User: A phenylalanine on a helix, beside a strand with an accessible backbone edge, marks this site on a CRM domain-containing protein from Thermoprotei. What does a 91-residue minibinder need there?

Target: MSKKLKELKKYCQQRKPDVRIGKAGISEGILKEIDRRLEEQGIVKVKILKAAFNVEKKDRFQIAKEVAEKLGAVLVEVRGKTFTVYREKRARRKNLKPVRE

Starting binder: MSEEERQRRVVRRFRRVMKKLNPKYSDEEIDGLYFRAFYEARKLTGDPDIASESAKQMALAEVSKGVEDEALFEAAVAEEEALEAAEEAEQ

Modelled complex:
């Protein structure tokens, strides 16, 4: 197990969720909040509230996958009604550096 | 050990658990789900262990469709983690 993965798993075990998805579901507002936190710290733990399941009509894996895909992030854990996404800062650095050739 | 060889060991363990969770899936279907997700994750991260963890989560999500008992999801995750830990202790 890599050092980075060990750090991510420790974070997941020891941290309260950073963000909660509620009755608005997978809204642009919640996606912007998760995106901002991914830019700042690279990892975000998300809680899925009961209301989110009701409005989205999706299981926890479907919700987690949709969020990860929409944000270009890697889904690293689904546990209970939480999930954790990870994003390397390379994507932001690529946007700041023009393509050569 | 090469990354490809390491990943084949991971998927062998993982597919044992996935077949117990949903017996209708073949070895080939589980392998396909795992490796497709692995290589997509590798586009986003240079860490093969993070990509492997993501691939397991993505494949589990597909294999678990039609399996309505959340306790079965939790048991599958716990069993795969226990098998992984046992294999690491043997090395």

Reply: Comparing variants shows what the predictions favor. All structures here are computed, and the binding outcomes are derived from them rather than measured. Each round makes one substitution in the reference, the best binder so far.

User: Could E53F give the binder a tighter hold on the target?

Reply: No, the predicted hold is far looser. On binder helix 3, E53 rests against target L5 and K9 and forms a salt bridge with K9. Phenylalanine keeps both neighbors and reaches target V76, but cannot pair with a charge. In this setting, the added packing apparently fails to repay that loss.

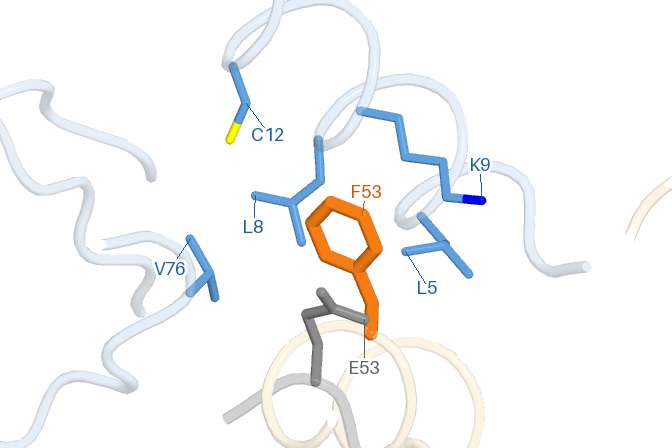
E53F, with the old side chain gray, the new one orange, and target L5, L8, K9, C12 and V76 blue. In every panel, a dashed line is a polar contact in that particular model; the text goes by what most predictions agree on, which may be fewer bonds.

User: Is it correct that V77Y outperforms the reference?

Reply: No, predicted performance is on par. V77 on binder helix 4 only grazes target R79. Tyrosine lies against it and hydrogen bonds to target E77, yet these extra contacts bring no clear advantage.

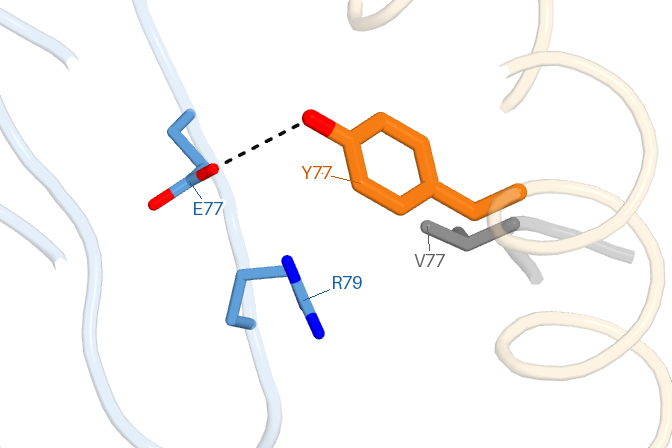
V77Y beside target E77 and R79.

User: Would I50R outcompete the reference for the target?

Reply: No, it is predicted to lose. I50 on binder helix 3 nestles among target K4, L5, L8 and Y86. Arginine retains only the Y86 packing and puts a positive charge near K4, probably a poor match for this largely nonpolar patch.

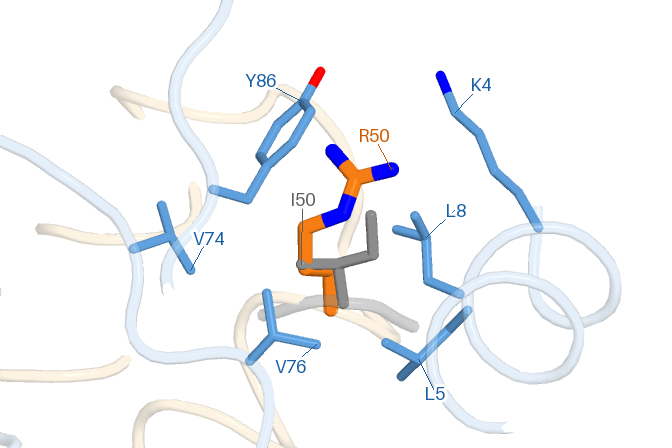
I50R among target K4, L5, L8 and Y86.

User: Does E81R compromise binding?

Reply: No, it is a predicted improvement and becomes the reference. On binder helix 4, E81 forms a salt bridge with target R79, whereas arginine sits near the like-charged target K9, which hardly explains a gain. The benefit may lie elsewhere: binder L44 now meets target A73, S54 packs against target L75, and Q57 hydrogen bonds to that leucine's backbone.

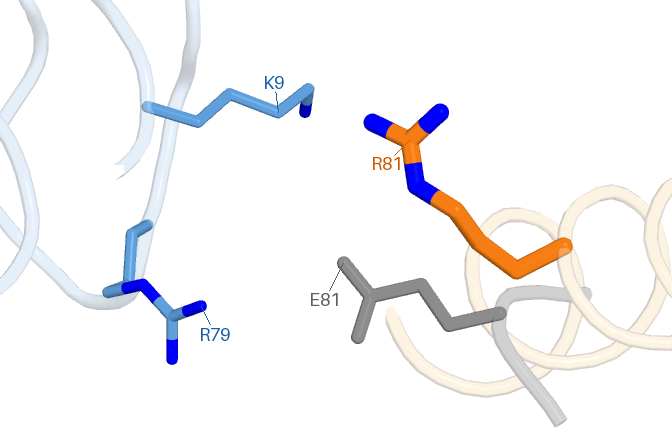
E81R with target K9 and R79.

User: Does A41M make this a better or a worse binder?

Reply: A far worse one, by prediction. A41 on binder helix 2 just brushes target V74. Methionine presses against it, while binder L44 loses target G72 and A73, and binder S54 loses its packing against target L75. The longer side chain may wedge the helix away.

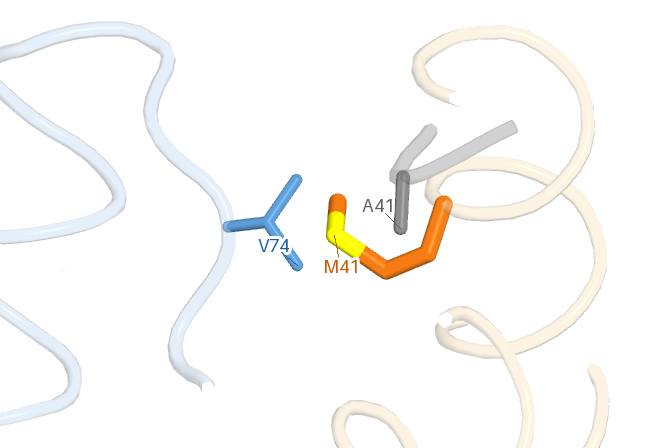
A41M next to target V74.

User: Could K65M tighten the binder's hold?

Reply: No, the modelled hold is looser. Either side chain at this binder loop position only skims target Q62, so the local contacts offer no explanation. Farther away, some packing is gained, but packing against target G72, A73 and L75 is lost.

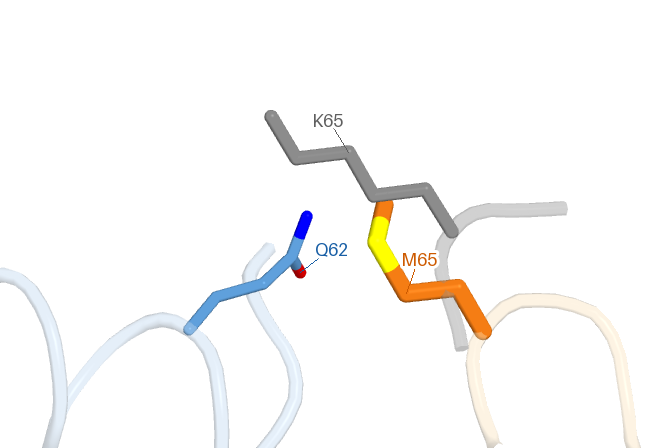
K65M near target Q62.

User: Is it correct that T45H outperforms the reference?

Reply: No, it is predicted to underperform. T45 on binder helix 2 hydrogen bonds to target E88. Histidine keeps that bond and adds packing against target Y86 and E88, so the contacts leave the decline unexplained.

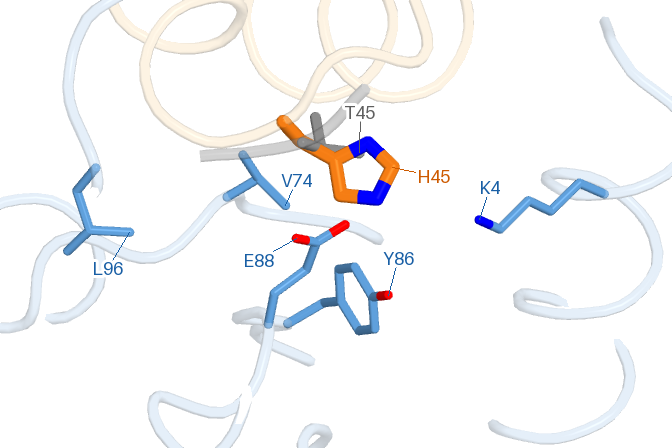
T45H with target V74, Y86 and E88.

User: Would E74Q outcompete the reference?

Reply: Plausibly not; the predictions look evenly matched. E74 on binder helix 4 forms a salt bridge with target R60, which neutral glutamine scarcely contacts. A new bridge between binder R81 and target E77 may compensate.

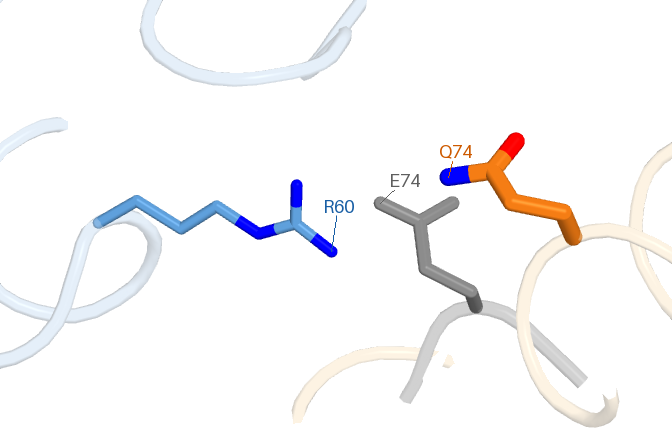
E74Q beside target R60.

User: Does I50Y compromise binding?

Reply: Yes, predicted binding suffers. Tyrosine keeps isoleucine's contacts with target L5 and L8 and reaches V76, but gives up K4 and Y86. Taken with the arginine result, this suggests the patch prefers a compact nonpolar side chain.

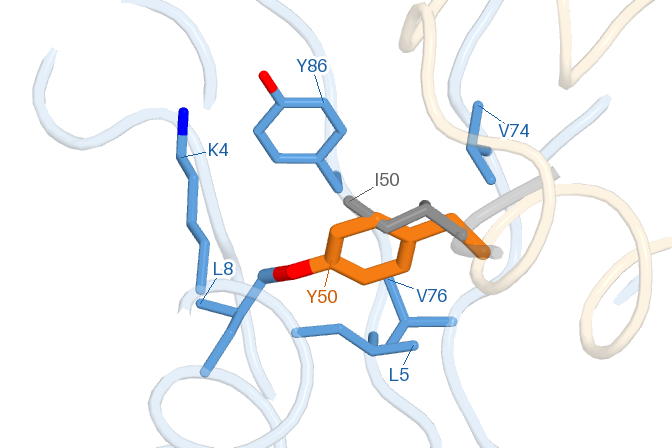
I50Y among target K4, L5, L8, V76 and Y86.

User: Is the binder better or worse with L60F?

Reply: Better in the predictions, so L60F joins E81R in the reference. On binder helix 3, both leucine and phenylalanine lie against target F61, the site's helical phenylalanine. An aromatic partner probably offers that ring a broader surface. Binder S54 also gains packing against target V74, and binder K65 against target Q62.

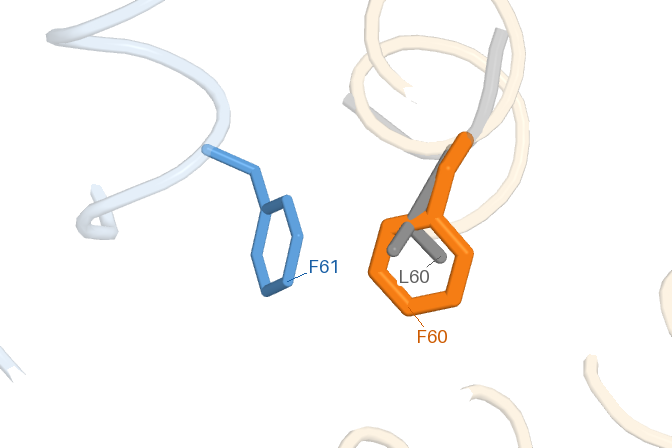
L60F beside target F61.

User: Could Q57N give a tighter hold?

Reply: No, the predicted hold stays similar. Q57 on binder helix 3 hydrogen bonds to the backbone of target L75, V76 and V78. The shorter asparagine keeps the first two bonds but loses the third, along with packing against target E77. Either amide seems able to serve this strand edge.

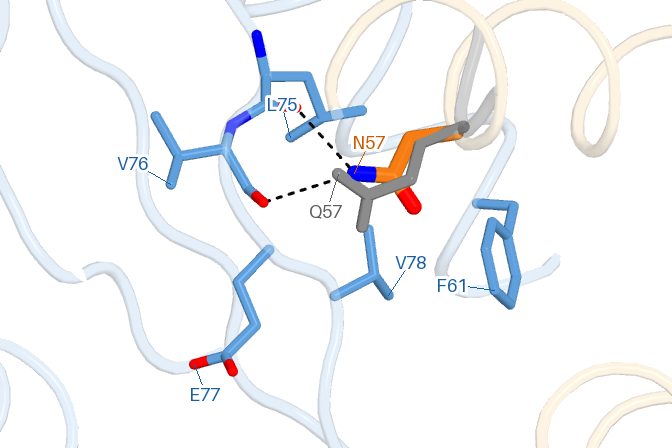
Q57N with target F61, L75, V76, E77 and V78.

User: Is it correct that E53F, made on the current reference, outperforms it?

Reply: Correct, it is predicted to outperform it and is carried forward. The salt bridge to target K9 again disappears, but now the binder shifts its pose, and the ring touches target V76 and E77 as well as L5 and K9. In this variant binder E84 pairs with K9, possibly covering for the missing glutamate. The background now includes E81R+L60F, and the reversal cannot be assigned to either alone.

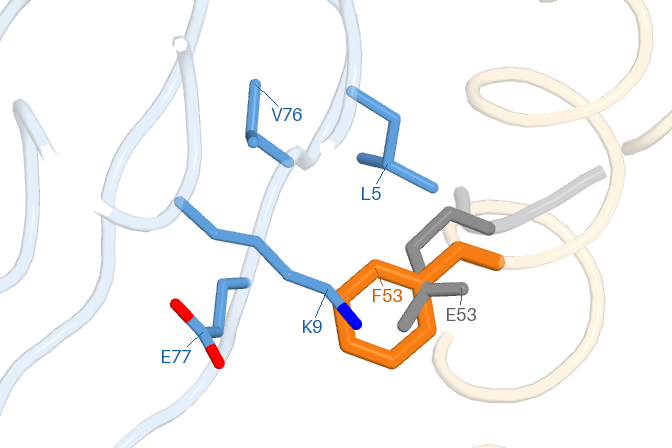
E53F among target L5, K9, V76 and E77.

User: Would S54A outcompete the reference?

Reply: No, it is predicted to lose by a wide margin. S54 on binder helix 3 hydrogen bonds to the backbone of target L75. Alanine lacks the hydroxyl and only grazes target V74 and L75, probably leaving a backbone polar group covered but without a partner.

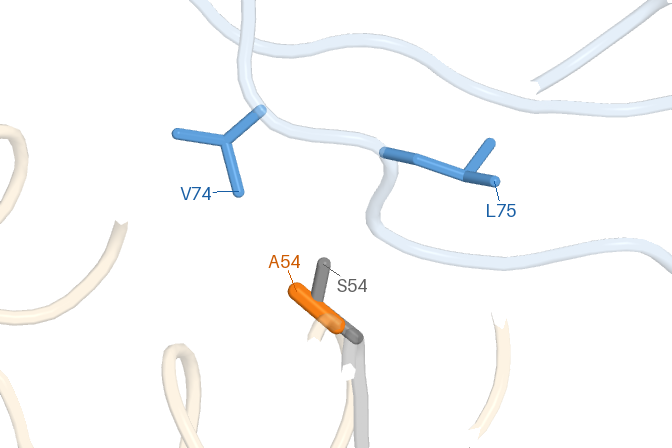
S54A beside target V74 and L75.

User: Does K65Q compromise binding?

Reply: No, it matches the reference in the predictions. Glutamine in this binder loop leans on target Q62 just as lysine does, suggesting that the positive charge is dispensable here.

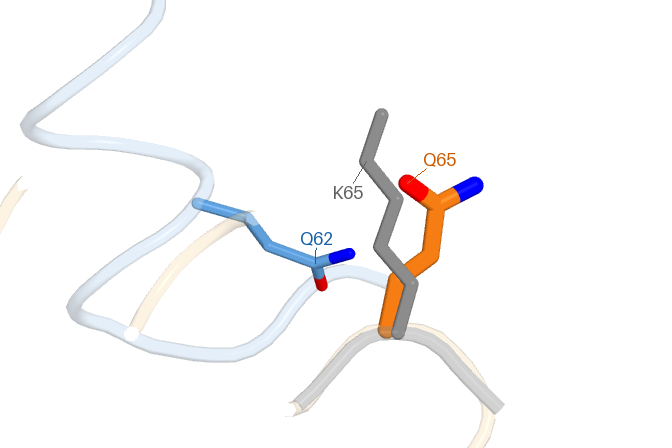
K65Q near target Q62.

User: Does M58Y make a better or a worse binder?

Reply: A much worse one, as modelled. M58 on binder helix 3 fits against target K65, E69 and L75. Tyrosine touches the same three, so the partners alone do not explain it. A rigid ring may fit less well than flexible methionine, and binder A61 and K65 both lose contact with target Q62.

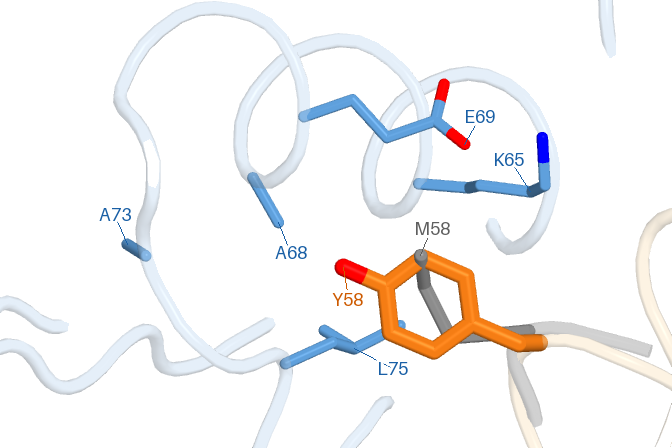
M58Y among target K65, A68, E69, A73 and L75.

User: Could A76V tighten the hold?

Reply: No, the expected hold is similar. Neither alanine nor valine at this position on binder helix 4 makes a lasting target contact, so the added bulk presumably has nothing to engage.

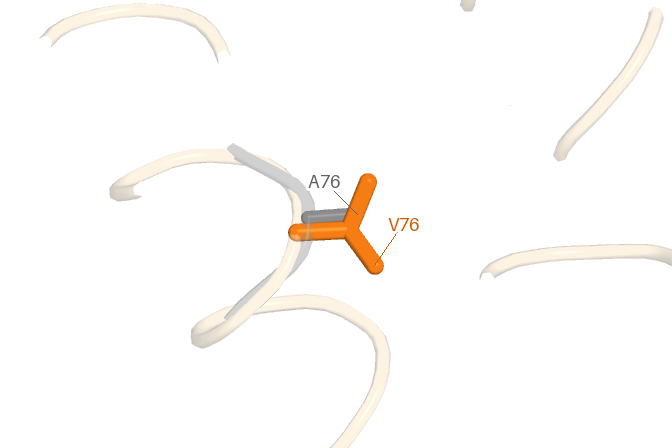
A76V, with no target residue close enough to be drawn.

User: Is it correct that I50R outperforms the current reference?

Reply: No, it is predicted to underperform badly. Binder I50 now contacts target K4, L5 and L8, and arginine keeps only L8. Binder A41 also loses target V74. A long, charged side chain appears unsuitable here in both backgrounds.

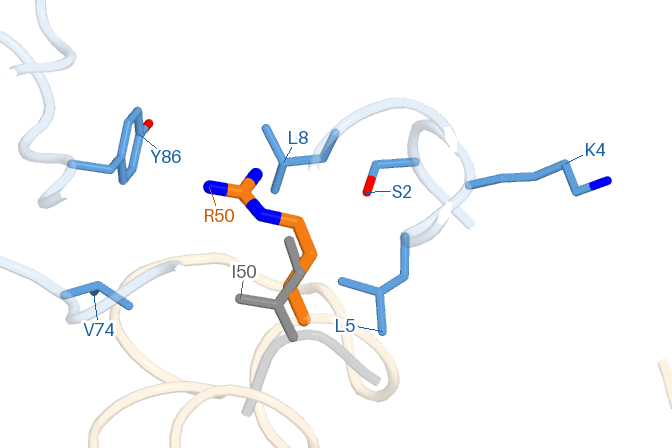
I50R with target K4, L5, L8, V74 and Y86.

User: Would S54T outcompete the reference?

Reply: Plausibly not; they are evenly matched in the predictions. Threonine preserves serine's hydrogen bond to the target L75 backbone and adds packing against V74 and L75. Set beside alanine, it points to the hydroxyl as the feature that matters.

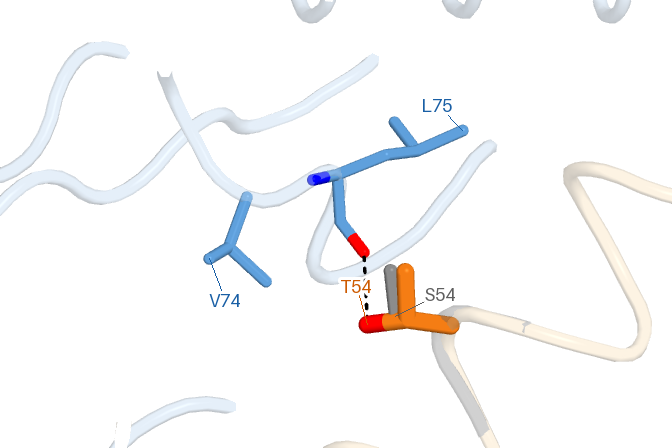
S54T beside target V74 and L75.

User: Which design ranks best overall?

Reply: The one carrying E53F+L60F+E81R. It is predicted to bind far better than the start, with a confidently modelled interface.

Final binder: MSEEERQRRVVRRFRRVMKKLNPKYSDEEIDGLYFRAFYEARKLTGDPDIASFSAKQMAFAEVSKGVEDEALFEAAVAEERALEAAEEAEQ

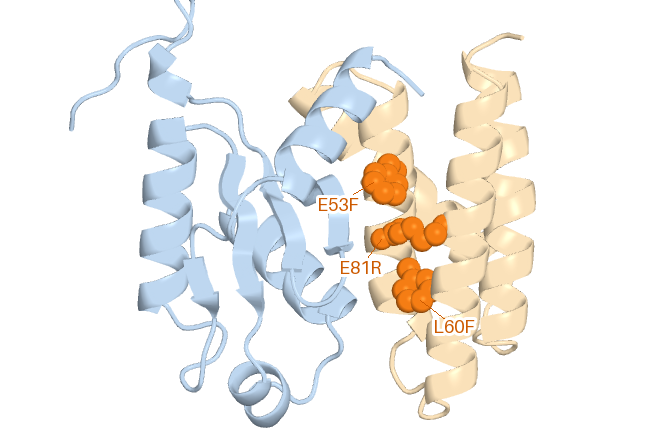
The whole final complex, with the target pale blue, the binder pale orange, and side chains that differ from the start as orange spheres.

User: What does this target want from a binder?

Reply: The predictions favor an interface carried by binder helix 3, with hydrogen bonds to the target's strand edge flanked by nonpolar packing. For those bonds, they favor a small hydroxyl side chain at binder position 54 and accept either amide at 57. For the packing, they favor isoleucine at 50 against target L5 and L8, methionine at 58 against target L75, and phenylalanine at 60 against target F61. Arginine is favored at binder position 81 for unclear reasons, while phenylalanine at 53 helps only in the tested background containing L60F+E81R.

The predictions disfavor removing the hydroxyl at binder position 54, or placing arginine or tyrosine at 50, tyrosine at 58, methionine at 41 or 65, or histidine at 45. The substitutions tried at 74, 76 and 77 make little difference. A close fit along the target strand appears to count for more than any single salt bridge or extra contact.